# Shaping a nanobody around the loops of an HNH nuclease domain

A histidine, able to donate or accept a hydrogen bond, sits just after a proline and an arginine in one loop of the target, a bacterial HNH nuclease domain-containing protein. Around it lie leucines, charged side chains and short stretches of helix. The binder was a 126-residue nanobody, numbered sequentially rather than by an antibody scheme.

Target sequence: MKLIGKPRIKLEDILKKDNYFQSFKLKKRLFAANLKPRHCEECGWKKVSEDGRTPLELDHINGDSADNRLENLRVLCPNCHSLKPTHRGRNIKKKK

Starting nanobody: QVQLVESGGGLVQAGDSLRLSCAASGRTFSTSAMGWFRQALGKEREFVAVITGSDGSTYYTDSVKGRFTISRDNAKNTVYLQMNSLKPEDTAVYYCARNDKTKGGSAYRADFYTYWGQGTQVTVSS

A model of the two together, with the target as the first chain:
Amino acid sequence: MKLIGKPRIKLEDILKKDNYFQSFKLKKRLFAANLKPRHCEECGWKKVSEDGRTPLELDHINGDSADNRLENLRVLCPNCHSLKPTHRGRNIKKKK
Amino acid sequence: QVQLVESGGGLVQAGDSLRLSCAASGRTFSTSAMGWFRQALGKEREFVAVITGSDGSTYYTDSVKGRFTISRDNAKNTVYLQMNSLKPEDTAVYYCARNDKTKGGSAYRADFYTYWGQGTQVTVSS
């Protein structure tokens, strides 16, 4: 029986150097897999929005958004994230 | 009570294979992230591999990729580390680790894990 539709990409295939993946989706996968905490790793902030979302952001420690190795990832609140010198948007492919 | 018991260590020659086992007790094994760490003499404990409870995804430190495979058998509450093409630099005490979801940090870090086994010695001679 042939499977119809796209196969789900396993998290292990995403958690690699030189591999672009949308950070918002990667963050959700990491939380679901219990591989990252649901709070800011720097200040402990864990507030939720009024609609129940957790506005935590995935940060690439070395500033390279294609380096999705687990050791290069951390979860930050917007406040701590905006203060990092390597802070960049999700569309950072050398253009604004 | 959560207990982790490693087995399968020993003395082998370079190029050999070994399979380590970690028998876990307690509920929620199938949903826990399980990891392997190692500590060589005179060095800090380092991350080797982790397997998720969610989709069975695995992540490895670079020095073991392609040679080591972590797997789990939820029916036996056991996690395995298959170690192929062993090198003398793989010599270490290997520890099994399990998180309890109350720890902060990241799964590649030792402080993520609450429960640890006693360790099993792996020695690879040339």

All structures and binding effects here came from a computer model, and none was measured. Each round altered the running best and was compared with it.

## CDR3, CDR2 and the target's central loop

Round 1 made the change G105S in CDR3. The glycine had no contacts to describe, since the starting nanobody could not be placed reliably on the target. The variant was a better predicted binder and became the running best. S105 rested against the target's E41. Serine is less flexible than glycine, so it may have steadied the loop as well as adding a contact.

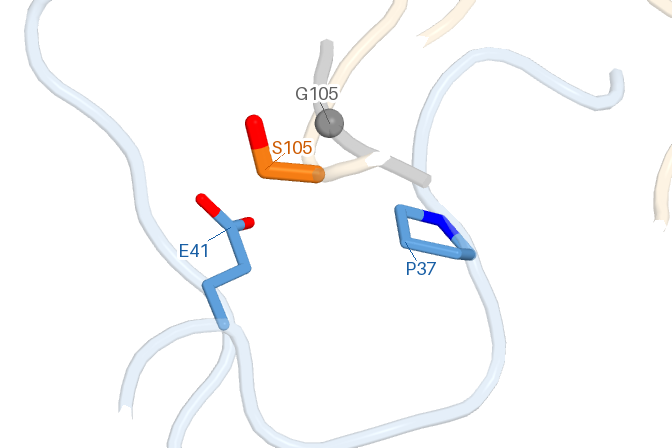
G105S near the target's P37 and E41, with the old side chain in gray, the new one in orange and target residues in blue. The close-ups each come from a single predicted structure, whose polar contacts are dashed; only those that persist from model to model count as bonds in the text.

Round 2 combined T52M in CDR2 with A107R in CDR3. T52 had touched the target's A33 and L35, while A107 lay against L35 and shared a backbone-to-backbone hydrogen bond with it. The result was a far poorer predicted binder, and both changes were dropped. No dependable pose remained. Either long side chain could have crowded L35.

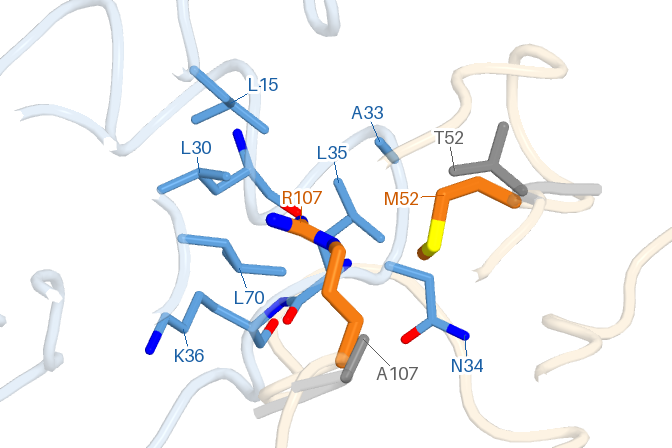
A107R and T52M laid onto the earlier pose, around the target's A33, L35 and K36.

In round 3, G104H came with Y108K. The backbone of G104 had hydrogen-bonded to the target's H39, and Y108 had leaned on its L70 and E71. This pair made a much poorer predicted binder and was discarded. The model could not settle on a placement. Histidine may have disturbed a tight turn, or lysine's charge may have suited L70 badly.

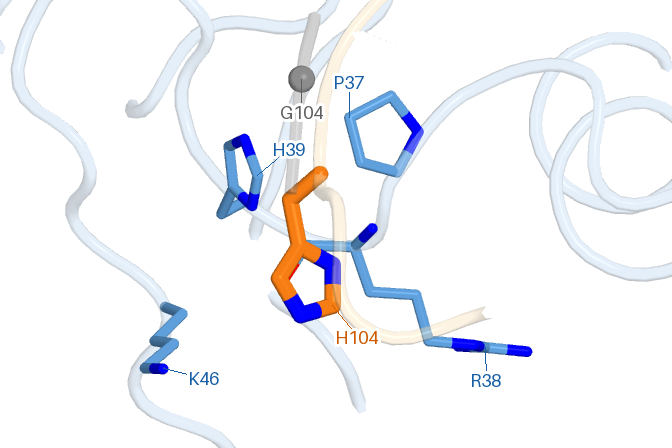
G104H laid onto the earlier pose, beside the target's P37, R38 and H39.

Round 4 tried T102N, where the threonine had no consistent target contact. It was neither a better nor a poorer predicted binder, so the running best stayed. N102 met the target's P37 and R38 and hydrogen-bonded to the R38 backbone, but the nanobody's K101 lost touch with the target's N34. Gain and loss may have cancelled.

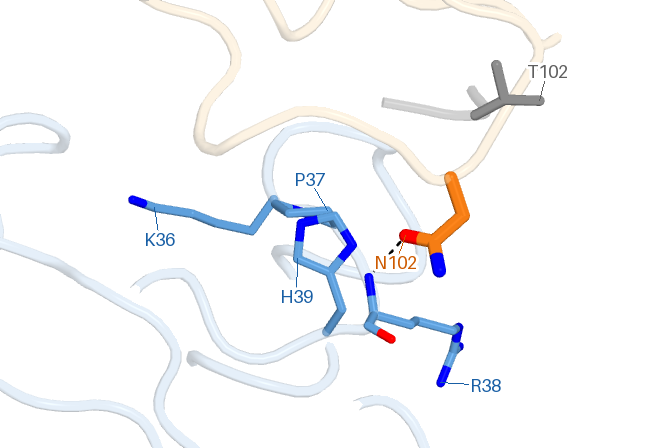
T102N alongside the target's P37, R38 and H39.

## Around the target's L70 and K36

Round 5 introduced G56K and Y59K in CDR2. G56 had only grazed the target's E12. Y59 had lain against the target's L15 and L70, hydrogen-bonding to the L70 backbone and to E71. A far poorer predicted binder emerged and was set aside, with no trustworthy pose. The nearby glutamates might seem to invite lysines, but a flexible amine probably replaces a ring between leucines badly. G56K may also have contributed.

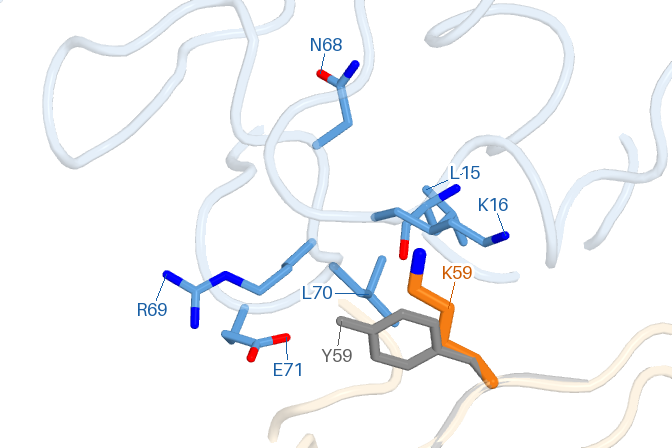
Y59K laid onto the earlier pose, near the target's L15, L70 and E71.

Round 6 changed just one residue, Y108I, where the tyrosine had contacted the target's L70 and E71. Isoleucine gave a better predicted binder and joined the running best. It touched the same neighbors, so the contacts alone do not explain the gain. A compact, branched hydrocarbon may simply fit L70 more comfortably than a ring.

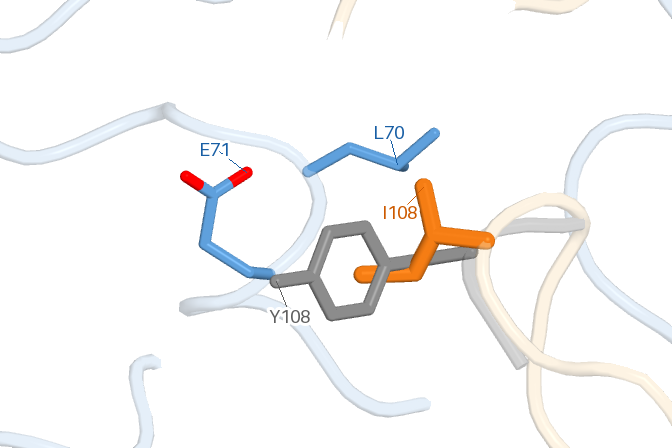
Y108I against the target's L70 and E71.

Next door in CDR3, round 7 tested S106V. The serine had rested on the target's K36. The valine version was a poorer predicted binder and was not kept. V106 still reached K36, but the nanobody's F112 lost that lysine and I108 lost the target's E71. The extra bulk perhaps nudged the rest of CDR3 out of place.

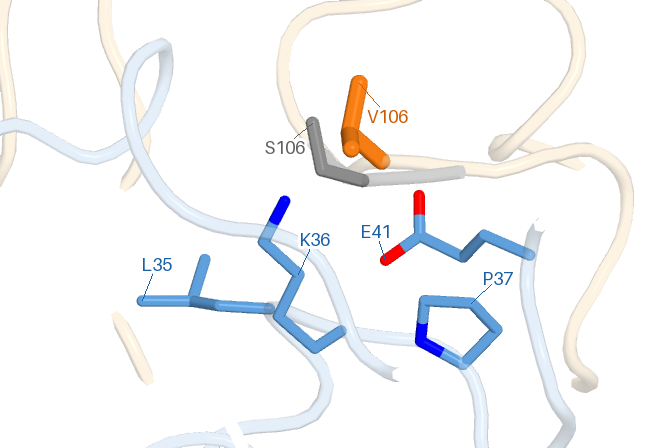
S106V near the target's L35, K36, P37 and E41.

Round 8 paired S57D with Y59N. S57 had brushed the target's L11 and E12, while Y59 had contacted L15, R69 and L70 and hydrogen-bonded to E71 and the L70 backbone. Together they yielded a much poorer predicted binder, which was abandoned. Its position on the target was uncertain. Asparagine lacks tyrosine's reach and aspartate could repel E12, but the effects cannot be separated.

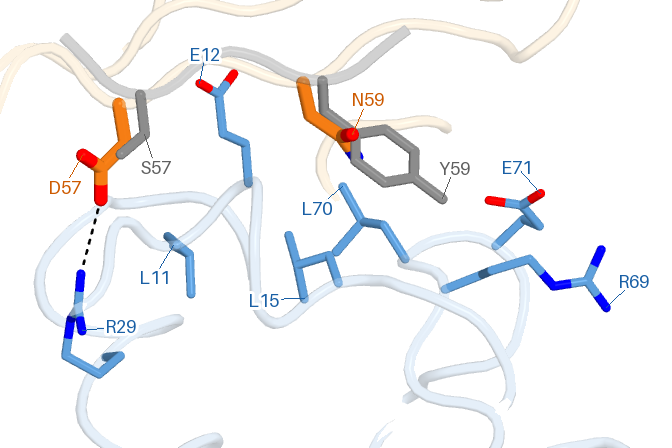
Y59N and S57D with the target's L11, E12, L15, L70 and E71.

## The target's N34 and its neighboring helices

Round 9 made N99L in CDR3, replacing an asparagine that only skimmed the target's N34. The variant proved a far poorer predicted binder, and N99 stayed. No credible pose was found. So faint a contact hardly explains the loss, though the amide may have supported the shape of CDR3 or offered N34 a polar partner.

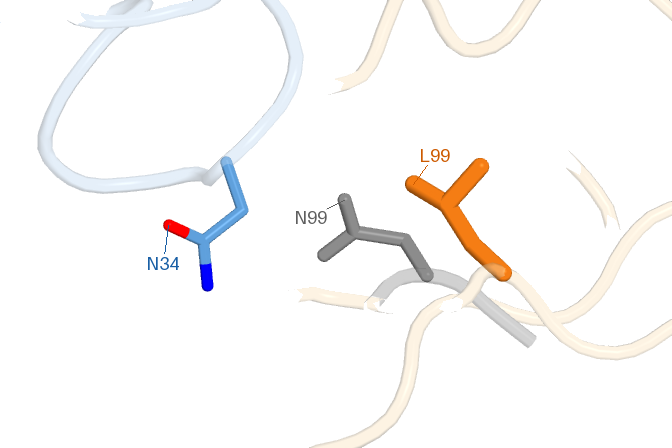
N99L beside the target's N34.

Round 10 joined S57V to S106Q. S57 had been in light contact with the target's L11 and E12, and S106 had lain on K36. This was a poorer predicted binder, so neither change went forward. V57 sat more fully against L11 and E12, and Q106 added a hydrogen bond to K36. However, the nanobody's V50 lost the target's L35, and F112 lost N34 and L35. The local gains apparently came at the expense of the central loop.

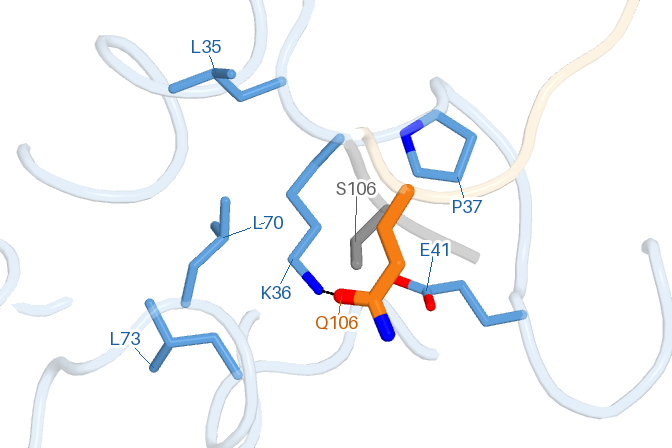
S106Q near the target's L35, K36, P37 and E41.

Round 11 changed the nanobody's own position 33, in CDR1, with A33S. The alanine had just reached the target's A33 and N34. The variant was about as good a predicted binder as the running best, and alanine was retained. S33 hydrogen-bonded to N34, including its backbone. Such bonds can bring little when they merely replace bonds to water.

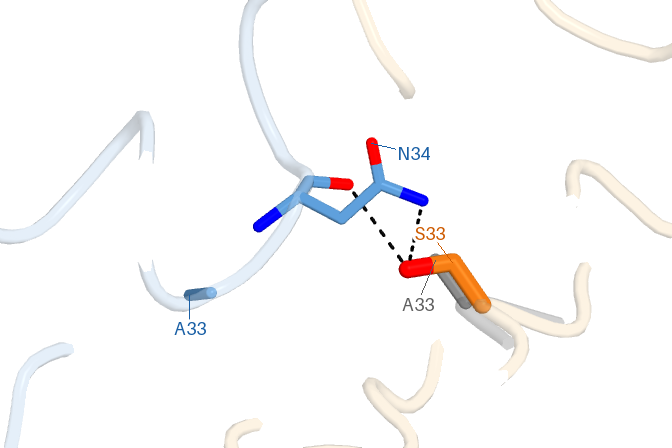
The nanobody's A33S facing the target's A33 and N34.

Round 12 removed a side chain with Y59G. The tyrosine had spanned the target's L15, R69 and L70, with hydrogen bonds to the L70 backbone and E71. Glycine left a far poorer predicted binder and was rejected. The model could no longer place the nanobody with confidence. With no accompanying change, this pointed to Y59 as an anchor, although glycine could also have loosened the backbone.

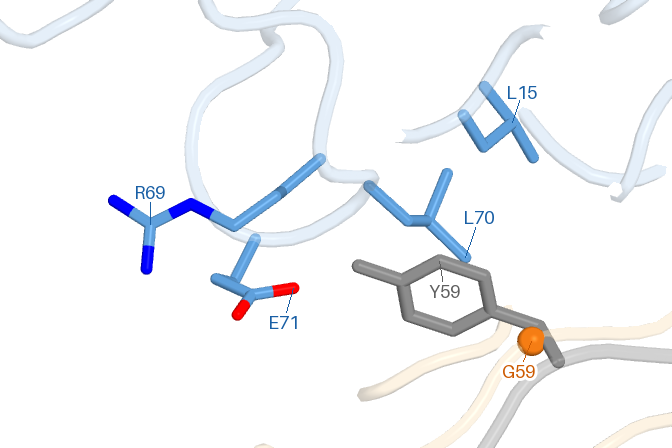
Y59G with the target's L15, R69, L70 and E71.

## The stretch from the target's P37 to E41

Round 13 brought T102N and S105K together. In the running best, T102 now had a backbone hydrogen bond to the target's H39, and S105 touched E41. The combination was a better predicted binder, and both changes were carried forward. N102 lay against P37 and R38 and bonded to the R38 backbone. K105 kept the E41 contact, and its backbone hydrogen-bonded to the target's K36.

Lysine might suit the acidic E41, but no salt bridge appeared. T102N had made no difference alone in round 4, before Y108I, so the credit could belong to either change or to their combination.

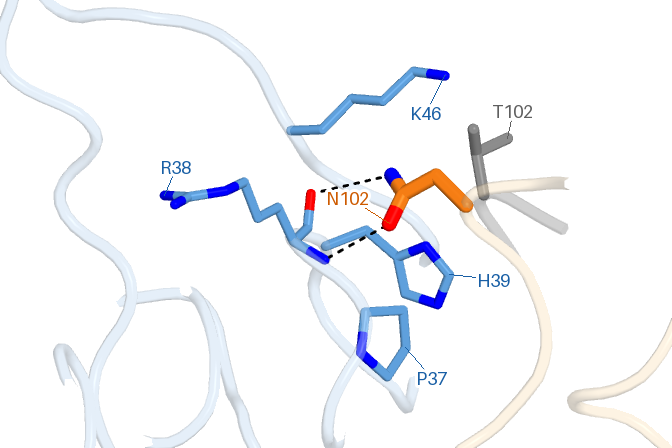
T102N near the target's P37, R38, H39 and K46.

Round 14 tested G104F, at the glycine whose backbone bonded to the target's H39. The outcome was a much poorer predicted binder, and glycine remained. F104 made only glancing contact with P37 and H39. The nanobody's N102 lost its hold on R38, and N99 lost a hydrogen bond it had by then formed with the target's N34. As may have happened with histidine in round 3, a large ring seemed to disrupt a turn suited to glycine.

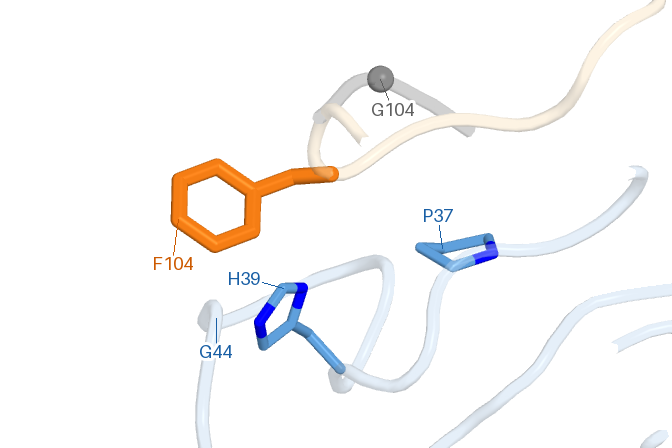
G104F beside the target's P37, H39 and G44.

## CDR2 among the target's leucines

Round 15 combined T52G with K105S, a return to serine. T52 had contacted the target's A33 and L35, while K105 touched E41 and bonded through its backbone to K36. A better predicted binder resulted and became the running best. S105 preserved the lysine's contacts, so those did not require a positive charge. G52 made only faint contact with A33 and L35, but the neighboring G53 gained a backbone-to-backbone hydrogen bond with the target's A33, and Y59 settled against E71. Removing the threonine may have let CDR2 approach more closely, though neither change was tested alone.

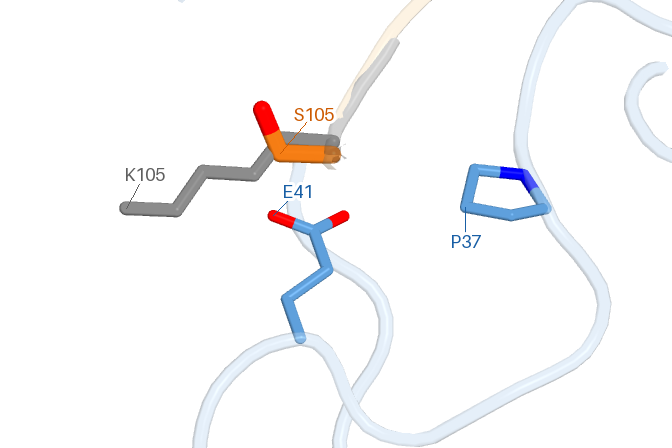
K105S near the target's P37 and E41.

Round 16 put a ring in that space with G52F, where glycine had lightly touched the target's A33 and L35. It was a far poorer predicted binder and was dropped. F52 reached the target's L11, L15 and L35, but the pose shifted. The nanobody's S54 met the target's A33, and D55 gained a hydrogen bond to the L11 backbone and a salt bridge with R29. Meanwhile, V50 lost L35, G53 lost its backbone bond and Y59 stopped resting on E71. The ring probably acted as a wedge, consistent with the outcome when methionine was tried here.

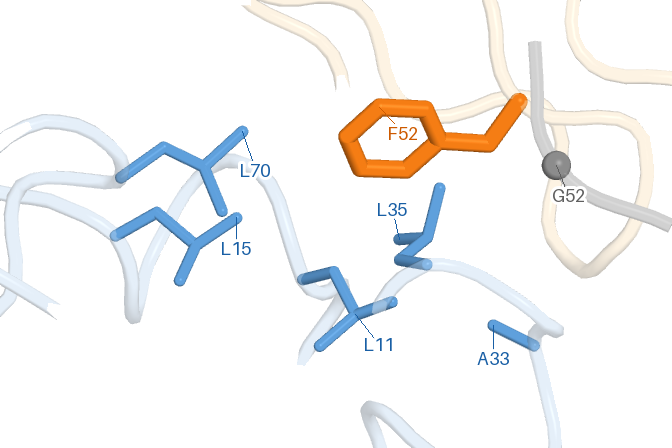
G52F among the target's L11, L15, A33, L35 and L70.

Round 17 removed a hydroxyl with Y59F. The tyrosine had lain against the target's L15, L70 and E71, hydrogen-bonding to the L70 backbone and E71. Phenylalanine made a far poorer predicted binder, so tyrosine stayed. F59 touched E12 and L15 but no longer held L70 or E71, and S105 lost the target's E41. The hydroxyl evidently helped fix the ring in place, which fits the losses in every variant that replaced Y59.

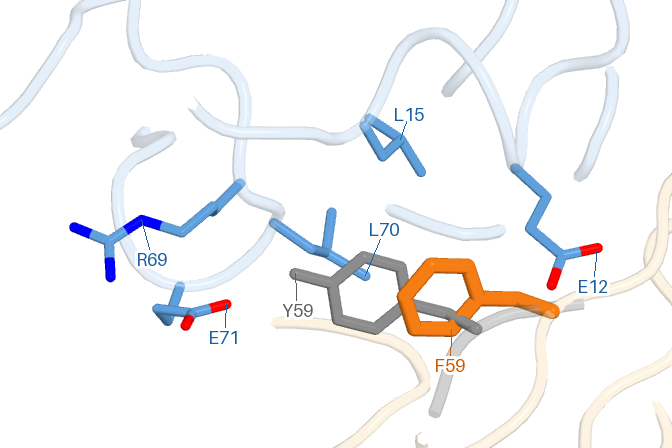
Y59F with the target's E12, L15, L70 and E71.

## What this target wants from a binder

The best design overall came from round 15 and differed from the start by T52G, T102N, G105S and Y108I. It was a far better predicted binder than the starting nanobody, with moderate confidence in its modelled interface.

Final nanobody: QVQLVESGGGLVQAGDSLRLSCAASGRTFSTSAMGWFRQALGKEREFVAVIGGSDGSTYYTDSVKGRFTISRDNAKNTVYLQMNSLKPEDTAVYYCARNDKNKGSSAIRADFYTYWGQGTQVTVSS

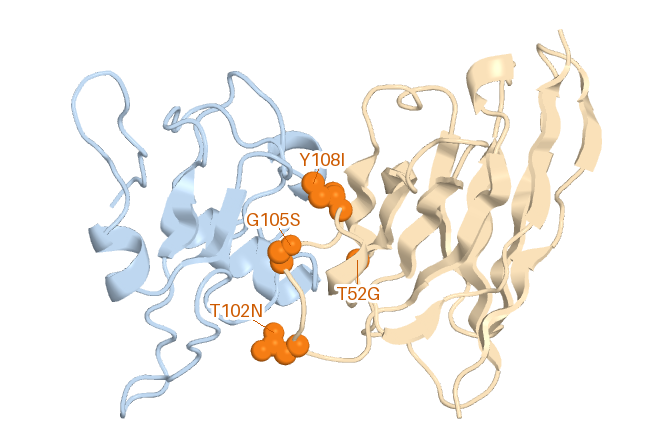
The final complex, with the target in pale blue, the nanobody in pale orange and side chains that differ from the start as orange spheres.

The predictions favor a binder that follows the target's backbone closely. The nanobody's G53, A107, S105 and G104 used their own backbones to hydrogen-bond with the target's A33, L35, K36 and H39, respectively. The nanobody's V50, A107 and F112 supplied nonpolar surface around L35, while N99 bonded to the target's N34 and N102 to its R38 backbone.

On the nanobody, they favor tyrosine at 59, with a ring for the target's leucines and a hydroxyl for L70 and E71, and isoleucine over tyrosine at 108. They also favor asparagine at 99, glycine at 104, serine at 105 and 106, and a small residue at 52.

The changes to avoid are bulk at 52, 104 or 106, leucine at 99 and loss of the Y59 hydroxyl. In these predictions, a new contact was seldom worth having if it pulled the nanobody away from the target's central loop.